Designing a minibinder against a Bifidobacterium ASCH domain-containing protein

Target sequence: MTAKMRDEFAFLIRDGKKHYEIRAESLDGAQAIRYVSAIDGRELGMYRIGKASRRGRDDDDALICLAAISPDDFHDLFPRPEEGGPSILWVAEILEPITVEQLMEEKR

Starting binder: SREQERQRLALIAFFQENQGEIARRLREARARGELDDDFKESLARAVFAKNLAENGGDPGDERLLNYVRKVVEMAA

Predicted structure:
């Protein structure tokens, strides 16, 4: 799966400070995620992810704890449902970095 | 209130600082087939105790402990 991400959030992943992917788009069945810059599309890293689960958007403080981003950034990305935002978010643990070669070898 | 908002932000910052360890413990328990409600409760209490040791507070703060339980459940 390929996903856009702000550079600064991808740096949190790289630096071991962000361990959970949170996204309105379904992560169901995804085994890996490839991050590209939301600004210019360059590669920011590819990671294996754990099993995705669905969580209610109204649990926002707990989601913010896992997202490793500020509450303001979280609300900008995921407005409340009454503001037109998602009612459900997908959550998965971000695991080890992987390469396309590693992923393709596993799919043989 | 402003004080409640400061407490909320401080708790979020504490959990964000510790989410890697929480994630690691949950992952290891899952791999051993030991990820159950008792393990989650034990982890929640350990995280709560770490927050008390680092930031102070009331050991009997059930609201904070319940919040920690919620974060652990979501992380699992």
């Amino acid at each position: 799966m390929t996903a856009k991400m702000r550079d600064e959030f991808a740096f949190l992943i790289r630096d071991g400070k962000k361990h959970y992917e949170i996204r309105a788009e379904s992560l169901d069945g995804a085994q890996a995620i490839r991050y590209v810059s939301a600004i210019d599309g360059r590669e920011l890293g590819m990671y294996r992810i754990g099993k995705a689960s669905r969580r209610g958007r109204d649990d926002d403080d707990a989601l913010i704890c896992l997202a490793a981003i500020s509450p303001d950034d979280f609300h900008d990305l995921f407005p409340r449902p009454e503001e037109g935002g998602p009612s459900i978010l997908w959550v998965a643990e971000i695991l080890e970095p992987i390469t396309v070669e590693q992923l393709m070898e596993e799919k043989r | 209130s402003r004080e409640q908002e400061r407490q909320r932000l401080a708790l979020i910052a504490f959990f964000q600082e510790n989410q890697g360890e929480i994630a690691r413990r949950l992952r290891e328990a899952r791999a051993r087939g030991e990820l159950d409600d008792d393990f989650k409760e034990s982890l929640a209490r350990a995280v709560f105790a770490k927050n008390l040791a680092e930031n102070g507070g009331d050991p009997g703060d059930e609201r904070l402990l319940n919040y920690v339980r919620k974060v652990v459940e979501m992380a699992a």

All structures and effects here come from comparing computed models, not from measurement.

1. Is Ile12Met+Phe15Trp+Gln16His+Ala75Ile predicted to bind less well than the starting binder, our first reference? Binder Ile12, Phe15 and Gln16 surround target Cys65, Gln16 hydrogen-bonds to the target backbone, and Ala75 meets target Tyr20. Yes, far less well, by prediction. No reliable pose emerges, so contacts cannot explain why.

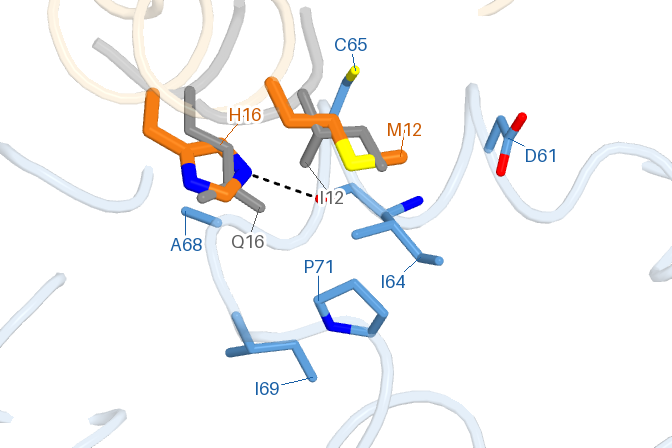
Gln16His and Ile12Met near target Ile64, Cys65 and Ile69, with old side chains gray, new ones orange and target residues blue. Throughout, dashed lines are the polar contacts of just the one model drawn; the text counts only contacts that most of the models share.

2. Is there any benefit from Tyr67Arg+Ala75Trp? The tyrosine touches target Asp61 and Cys65, and the alanine's backbone bonds to target Tyr20. None; it is a predicted liability. The arginine pairs with Asp61 and the tryptophan reaches target Leu66, but both positions lose backbone hydrogen bonds, which may outweigh those gains.

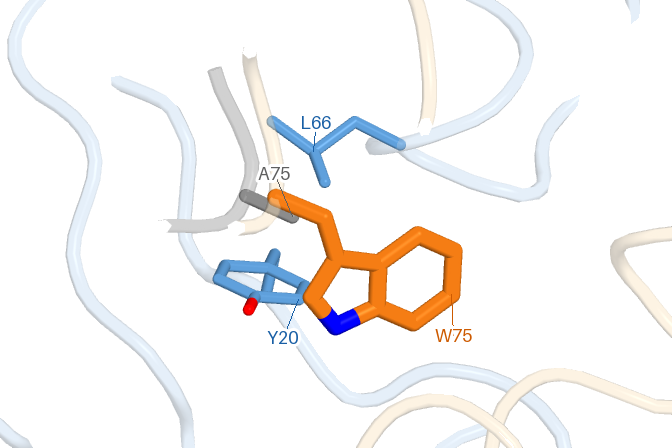
Ala75Trp beside target Tyr20 and Leu66.

3. If the reference acquired Gln7Arg+Ala23Arg+Met74Ile+Ala75Met, which way would computed binding move? The glutamine makes no lasting contact, both alanines touch target Tyr20, and the methionine spans target Arg55, Asp59, Ala62, Leu63 and Leu66. Downward, the models predict. Binder Arg23 pairs with target Glu93, but Ile74's shorter reach and Gln16's lost hydrogen bonds probably cost the binder more.

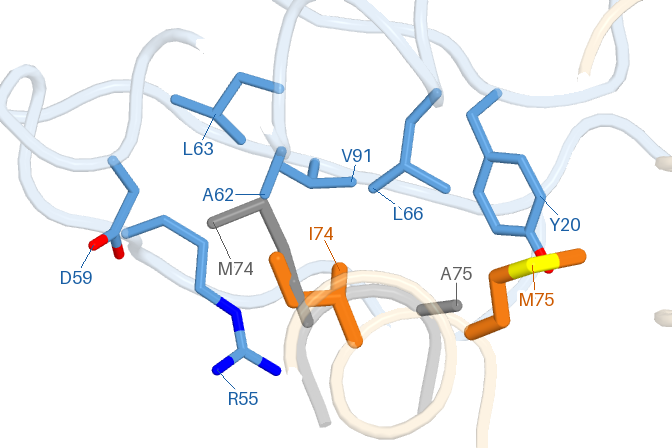
Met74Ile and Ala75Met near target Tyr20, Arg55 and Leu66.

4. Is Phe15His+Glu73Gln+Ala75Gly+Ala76Leu worth making? The first three original residues meet target Cys65, Arg55 and Tyr20 respectively; the last has no stable partner. Probably not; predicted binding falls. Those partners remain, but glycine no longer rests against Tyr20 and binder Ile12 leaves target Ile64, suggesting looser packing.

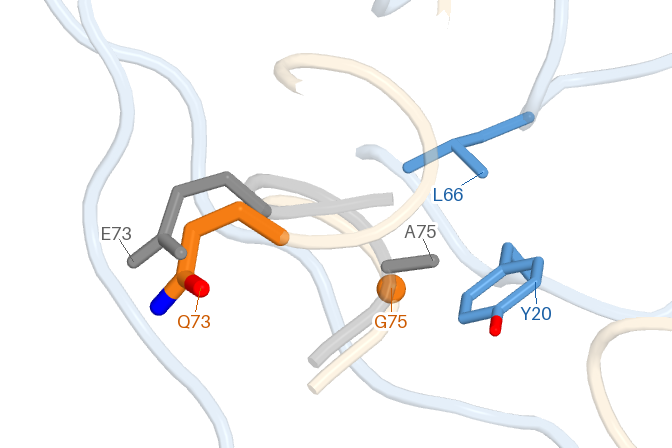
Ala75Gly and Glu73Gln with target Tyr20 and Leu66.

5. What verdict does Leu9Ser+Ala23Leu earn? The original leucine grazes target Pro71, and the alanine touches target Tyr20. Unfavourable; modelled binding goes down. The new leucine adds target His19, but binder Gln16 loses its bonds to the backbone of target Ile64 and Ile69, a plausible cause.

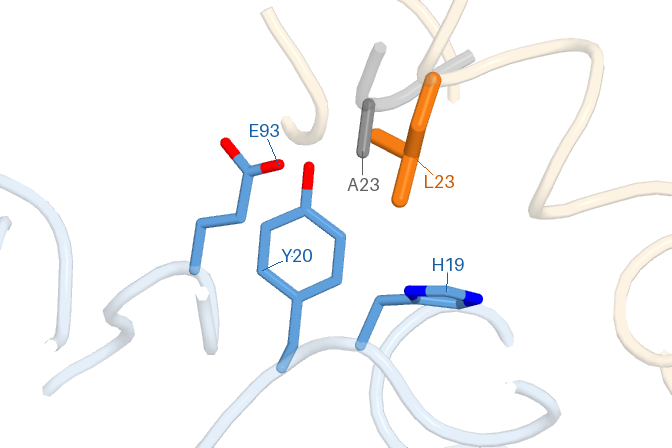
Ala23Leu near target His19, Tyr20 and Glu93.

6. Would Gln19Leu+Tyr67Leu+Glu73Lys+Ala76Ser be expected to weaken binding? The glutamine bonds to the target backbone at His19, Cys65 and Leu66, the tyrosine and glutamate meet target Asp61 and Arg55 respectively, and the alanine lacks a partner. No, predicted binding is far better, and this candidate becomes the reference. Binder Leu19 lies against target Tyr20 and Leu66, and binder Leu67 against target Asp61 and Ala62, while the lysine and serine contribute little contact. Burying nonpolar surface probably helps, though no substitution is tested alone.

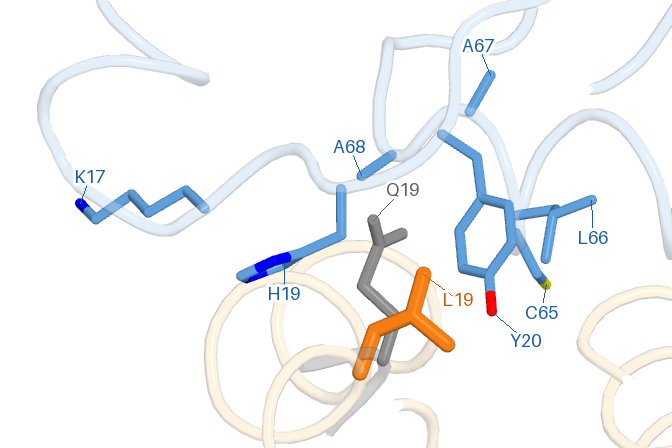
Gln19Leu near target His19, Tyr20, Cys65 and Leu66.

7. Does Leu19Ile+Ala75Met bring any benefit? Both original residues touch target Tyr20, and the leucine also meets target Leu66. Yes, a predicted benefit, and both substitutions enter the reference. Each new side chain contacts Tyr20 and Leu66, perhaps covering this hydrophobic patch better, but their contributions cannot be separated.

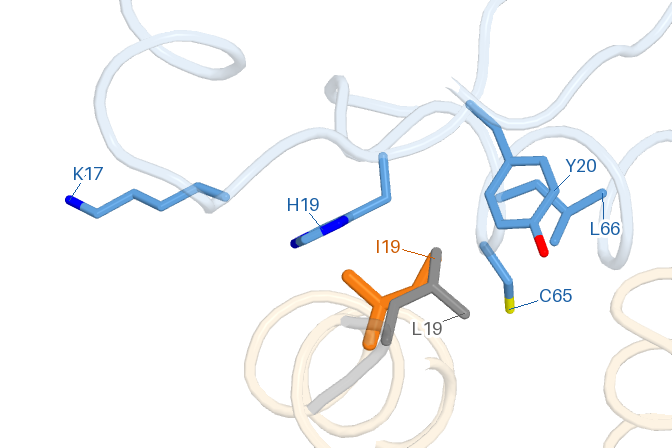
Leu19Ile beside target Tyr20 and Leu66.

8. Suppose the reference took on Arg8Val+Phe15Ile+Arg27Val+Leu67Ile: where would modelled binding go? Binder Arg8 and Arg27 form salt bridges with target Asp61 and Glu93, the phenylalanine touches target Cys65, and the leucine meets target Asp61 and Ala62. Probably nowhere; the prediction is about level, so the reference stays. Both bridges vanish while the isoleucines retain Cys65 and Asp61, suggesting that these bridges are dispensable.

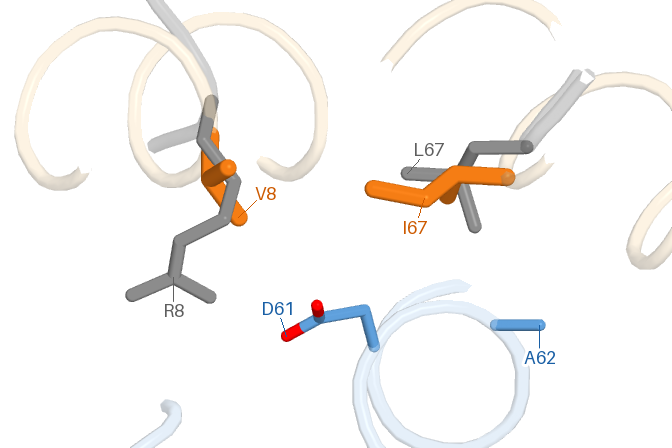
Leu67Ile and Arg8Val near target Asp61 and Ala62.

9. Would Gln16Leu+Ile19Met+Arg27Asn+Val71Trp be worthwhile? In order, the original residues engage the target's backbone, its Tyr20 patch, its Glu93, and its helix at Ala62, Cys65 and Leu66. Probably not; predicted binding drops steeply. The model finds no dependable pose, so lost hydrogen bonds and crowding by tryptophan are only guesses.

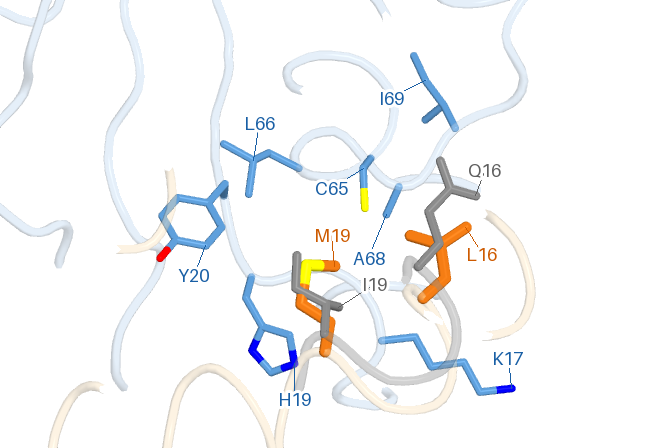
Ile19Met and Gln16Leu near target Tyr20, Leu66 and Ile69.

10. How should Val71Leu+Met75Gln be judged? The valine sits on target Ala62, Cys65 and Leu66, the methionine on target Tyr20 and Leu66. Very unfavourably; computed binding falls sharply. Both replacements keep those partners and binder Met74 merely loses target Asp59, so contacts explain little. Leucine may fit poorly, or glutamine may be too polar.

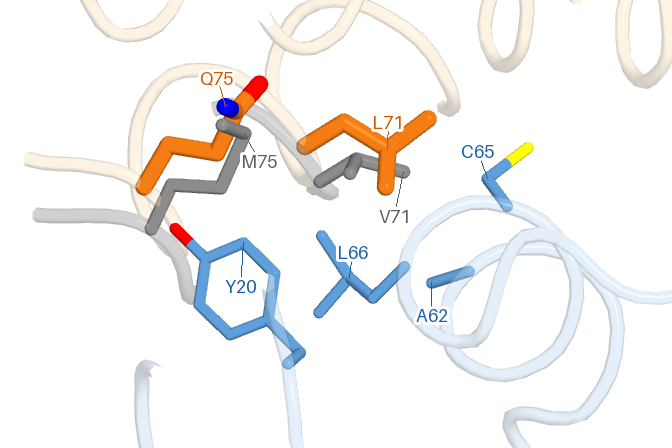
Val71Leu and Met75Gln with target Tyr20, Ala62, Cys65 and Leu66.

11. Is Ile12Arg+Phe15Pro+Arg27Glu+Met75Gln predicted to bind less well than the reference? The isoleucine and phenylalanine share target Cys65, the arginine pairs with target Glu93, and the methionine covers target Tyr20 and Leu66. Yes, much less well in the model. The glutamine bonds to Tyr20, but the other three disengage and the binder shifts. Proline may distort its first helix.

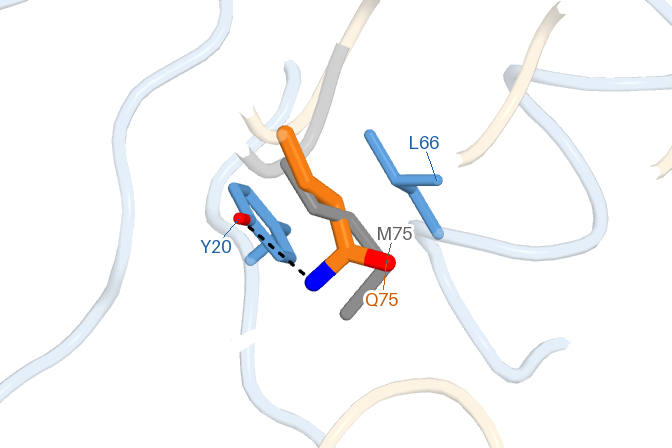
Met75Gln beside target Tyr20 and Leu66.

12. Is anything gained from Phe15Leu+Met75Ala? The phenylalanine touches target Cys65, the methionine target Tyr20 and Leu66. Yes, predicted binding improves, making this the reference. Leucine keeps Cys65, the restored alanine regains its backbone hydrogen bond to Tyr20, and binder Ala23 also settles against that ring. Smaller side chains may allow a closer fit.

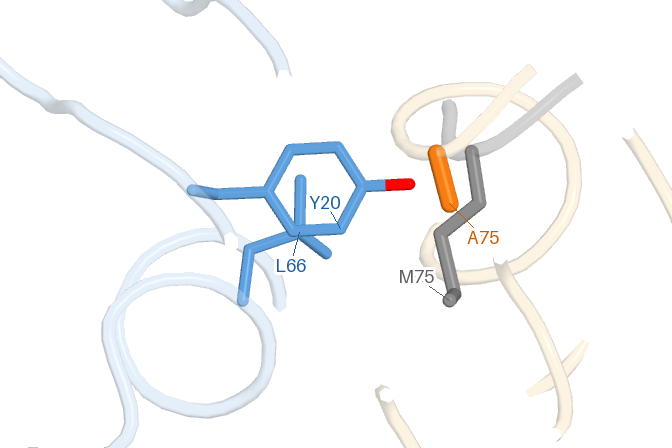
Met75Ala beside target Tyr20 and Leu66.

13. If Ile12Phe+Arg27Asp were added, which way would computed binding move? The isoleucine contacts target Asp61 and Cys65, and the arginine pairs with target Glu93. Steeply downward, by prediction. The phenylalanine adds target Ile64, while the aspartate puts negative charge near Glu93. Since candidate 8 tolerates losing that bridge, repulsion or the ring's bulk seems the likelier cause.

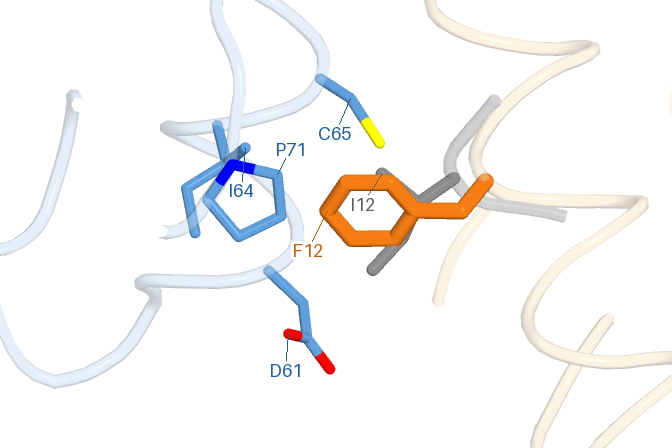
Ile12Phe near target Asp61, Ile64, Cys65 and Pro71.

14. Is Ile19Trp+Lys70Arg worth a try? The isoleucine lies on target Tyr20 and Leu66, and the lysine pairs with target Asp59. Probably not; a large loss is predicted. Arginine keeps that bridge and tryptophan adds target His19, but binder Ala23, Arg27 and Val71 each lose a contact. The large ring may wedge the surfaces apart.

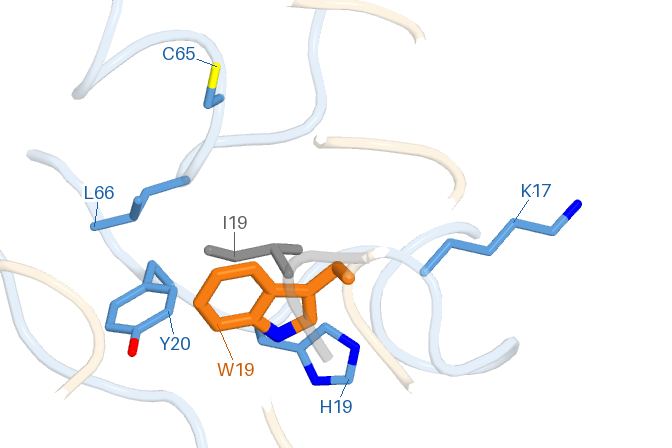
Ile19Trp near target His19, Tyr20 and Leu66.

15. What is the verdict on Arg8Lys+Ala23Met? The arginine pairs with target Asp61, and the alanine touches target Tyr20. Neutral; predicted binding is about flat, and the reference stands. Lysine preserves the bridge and methionine adds target His19 and Glu93, but lost packing at binder Ile19 and Val71 may cancel any gain.

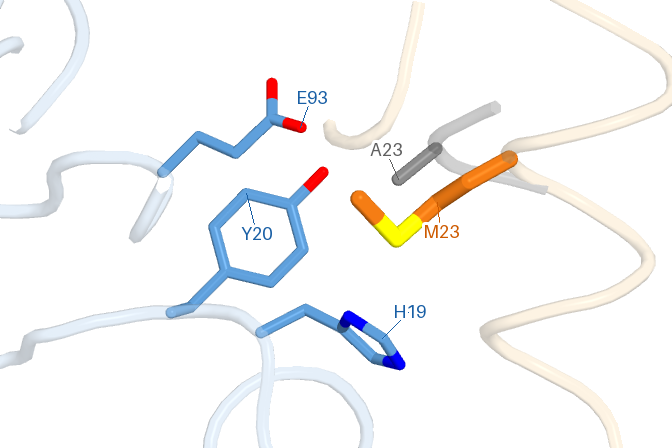
Ala23Met near target His19, Tyr20 and Glu93.

16. Is Ala23Lys+Met74Trp predicted to bind more weakly? The alanine meets target Tyr20, the methionine target Arg55, Ala62, Leu63 and Leu66. No, it is expected to bind about as well, and is not kept. Lysine pairs with target Glu93 and tryptophan adds target Asp59, possibly offset by binder Ile19 and Ala75 leaving Tyr20.

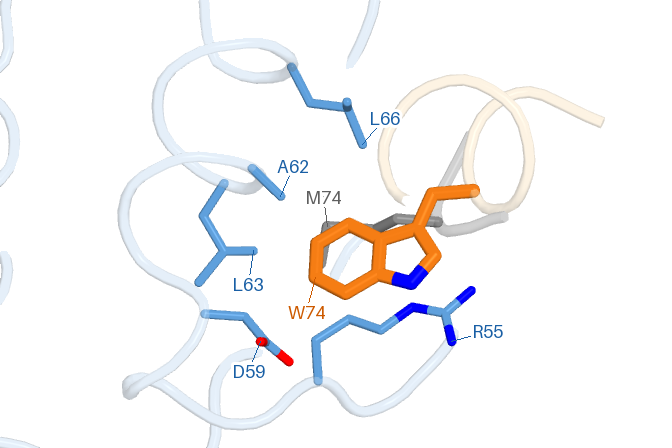
Met74Trp among target Arg55, Asp59, Ala62, Leu63 and Leu66.

The best design overall is candidate 12, predicted to bind far better than the start, from which it differs by Phe15Leu+Gln19Ile+Tyr67Leu+Glu73Lys+Ala76Ser.

Final binder: SREQERQRLALIAFLQENIGEIARRLREARARGELDDDFKESLARAVFAKNLAENGGDPGDERLLNLVRKVVKMAS

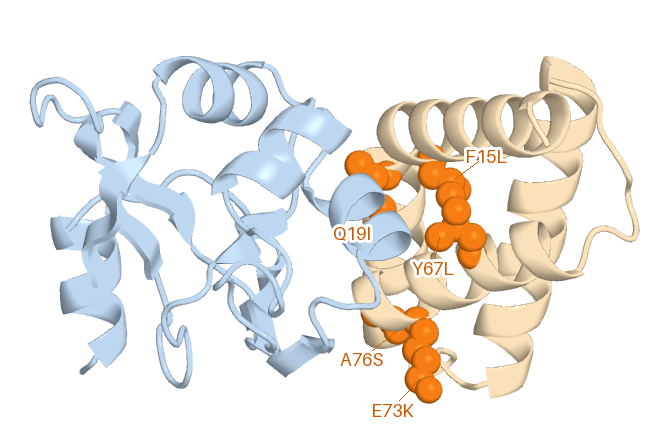
The final complex, with the target pale blue, the binder pale orange and side chains that differ from the start as orange spheres.

The predictions favour a binder that covers target Tyr20, Ala62, Cys65 and Leu66 with modest aliphatic side chains, although substitutions always come in groups, so individual preferences are inferred. The binder's first helix offers Ile12, Leu15 and Ile19, with Gln16 hydrogen-bonding to the target backbone. Its third helix offers Leu67, Val71, Met74 and a small Ala75, whose backbone bonds to target Tyr20. Binder Arg8, Arg27 and Lys70 complement target Asp61, Glu93 and Asp59, though the first two bridges appear optional.

Larger residues at binder positions 23 and 74 are sometimes tolerated but bring no predicted gain. The models argue against bulky rings at binder positions 12, 19 and 71, negative charge at 27, proline in the first helix, and replacing the binder's Gln16.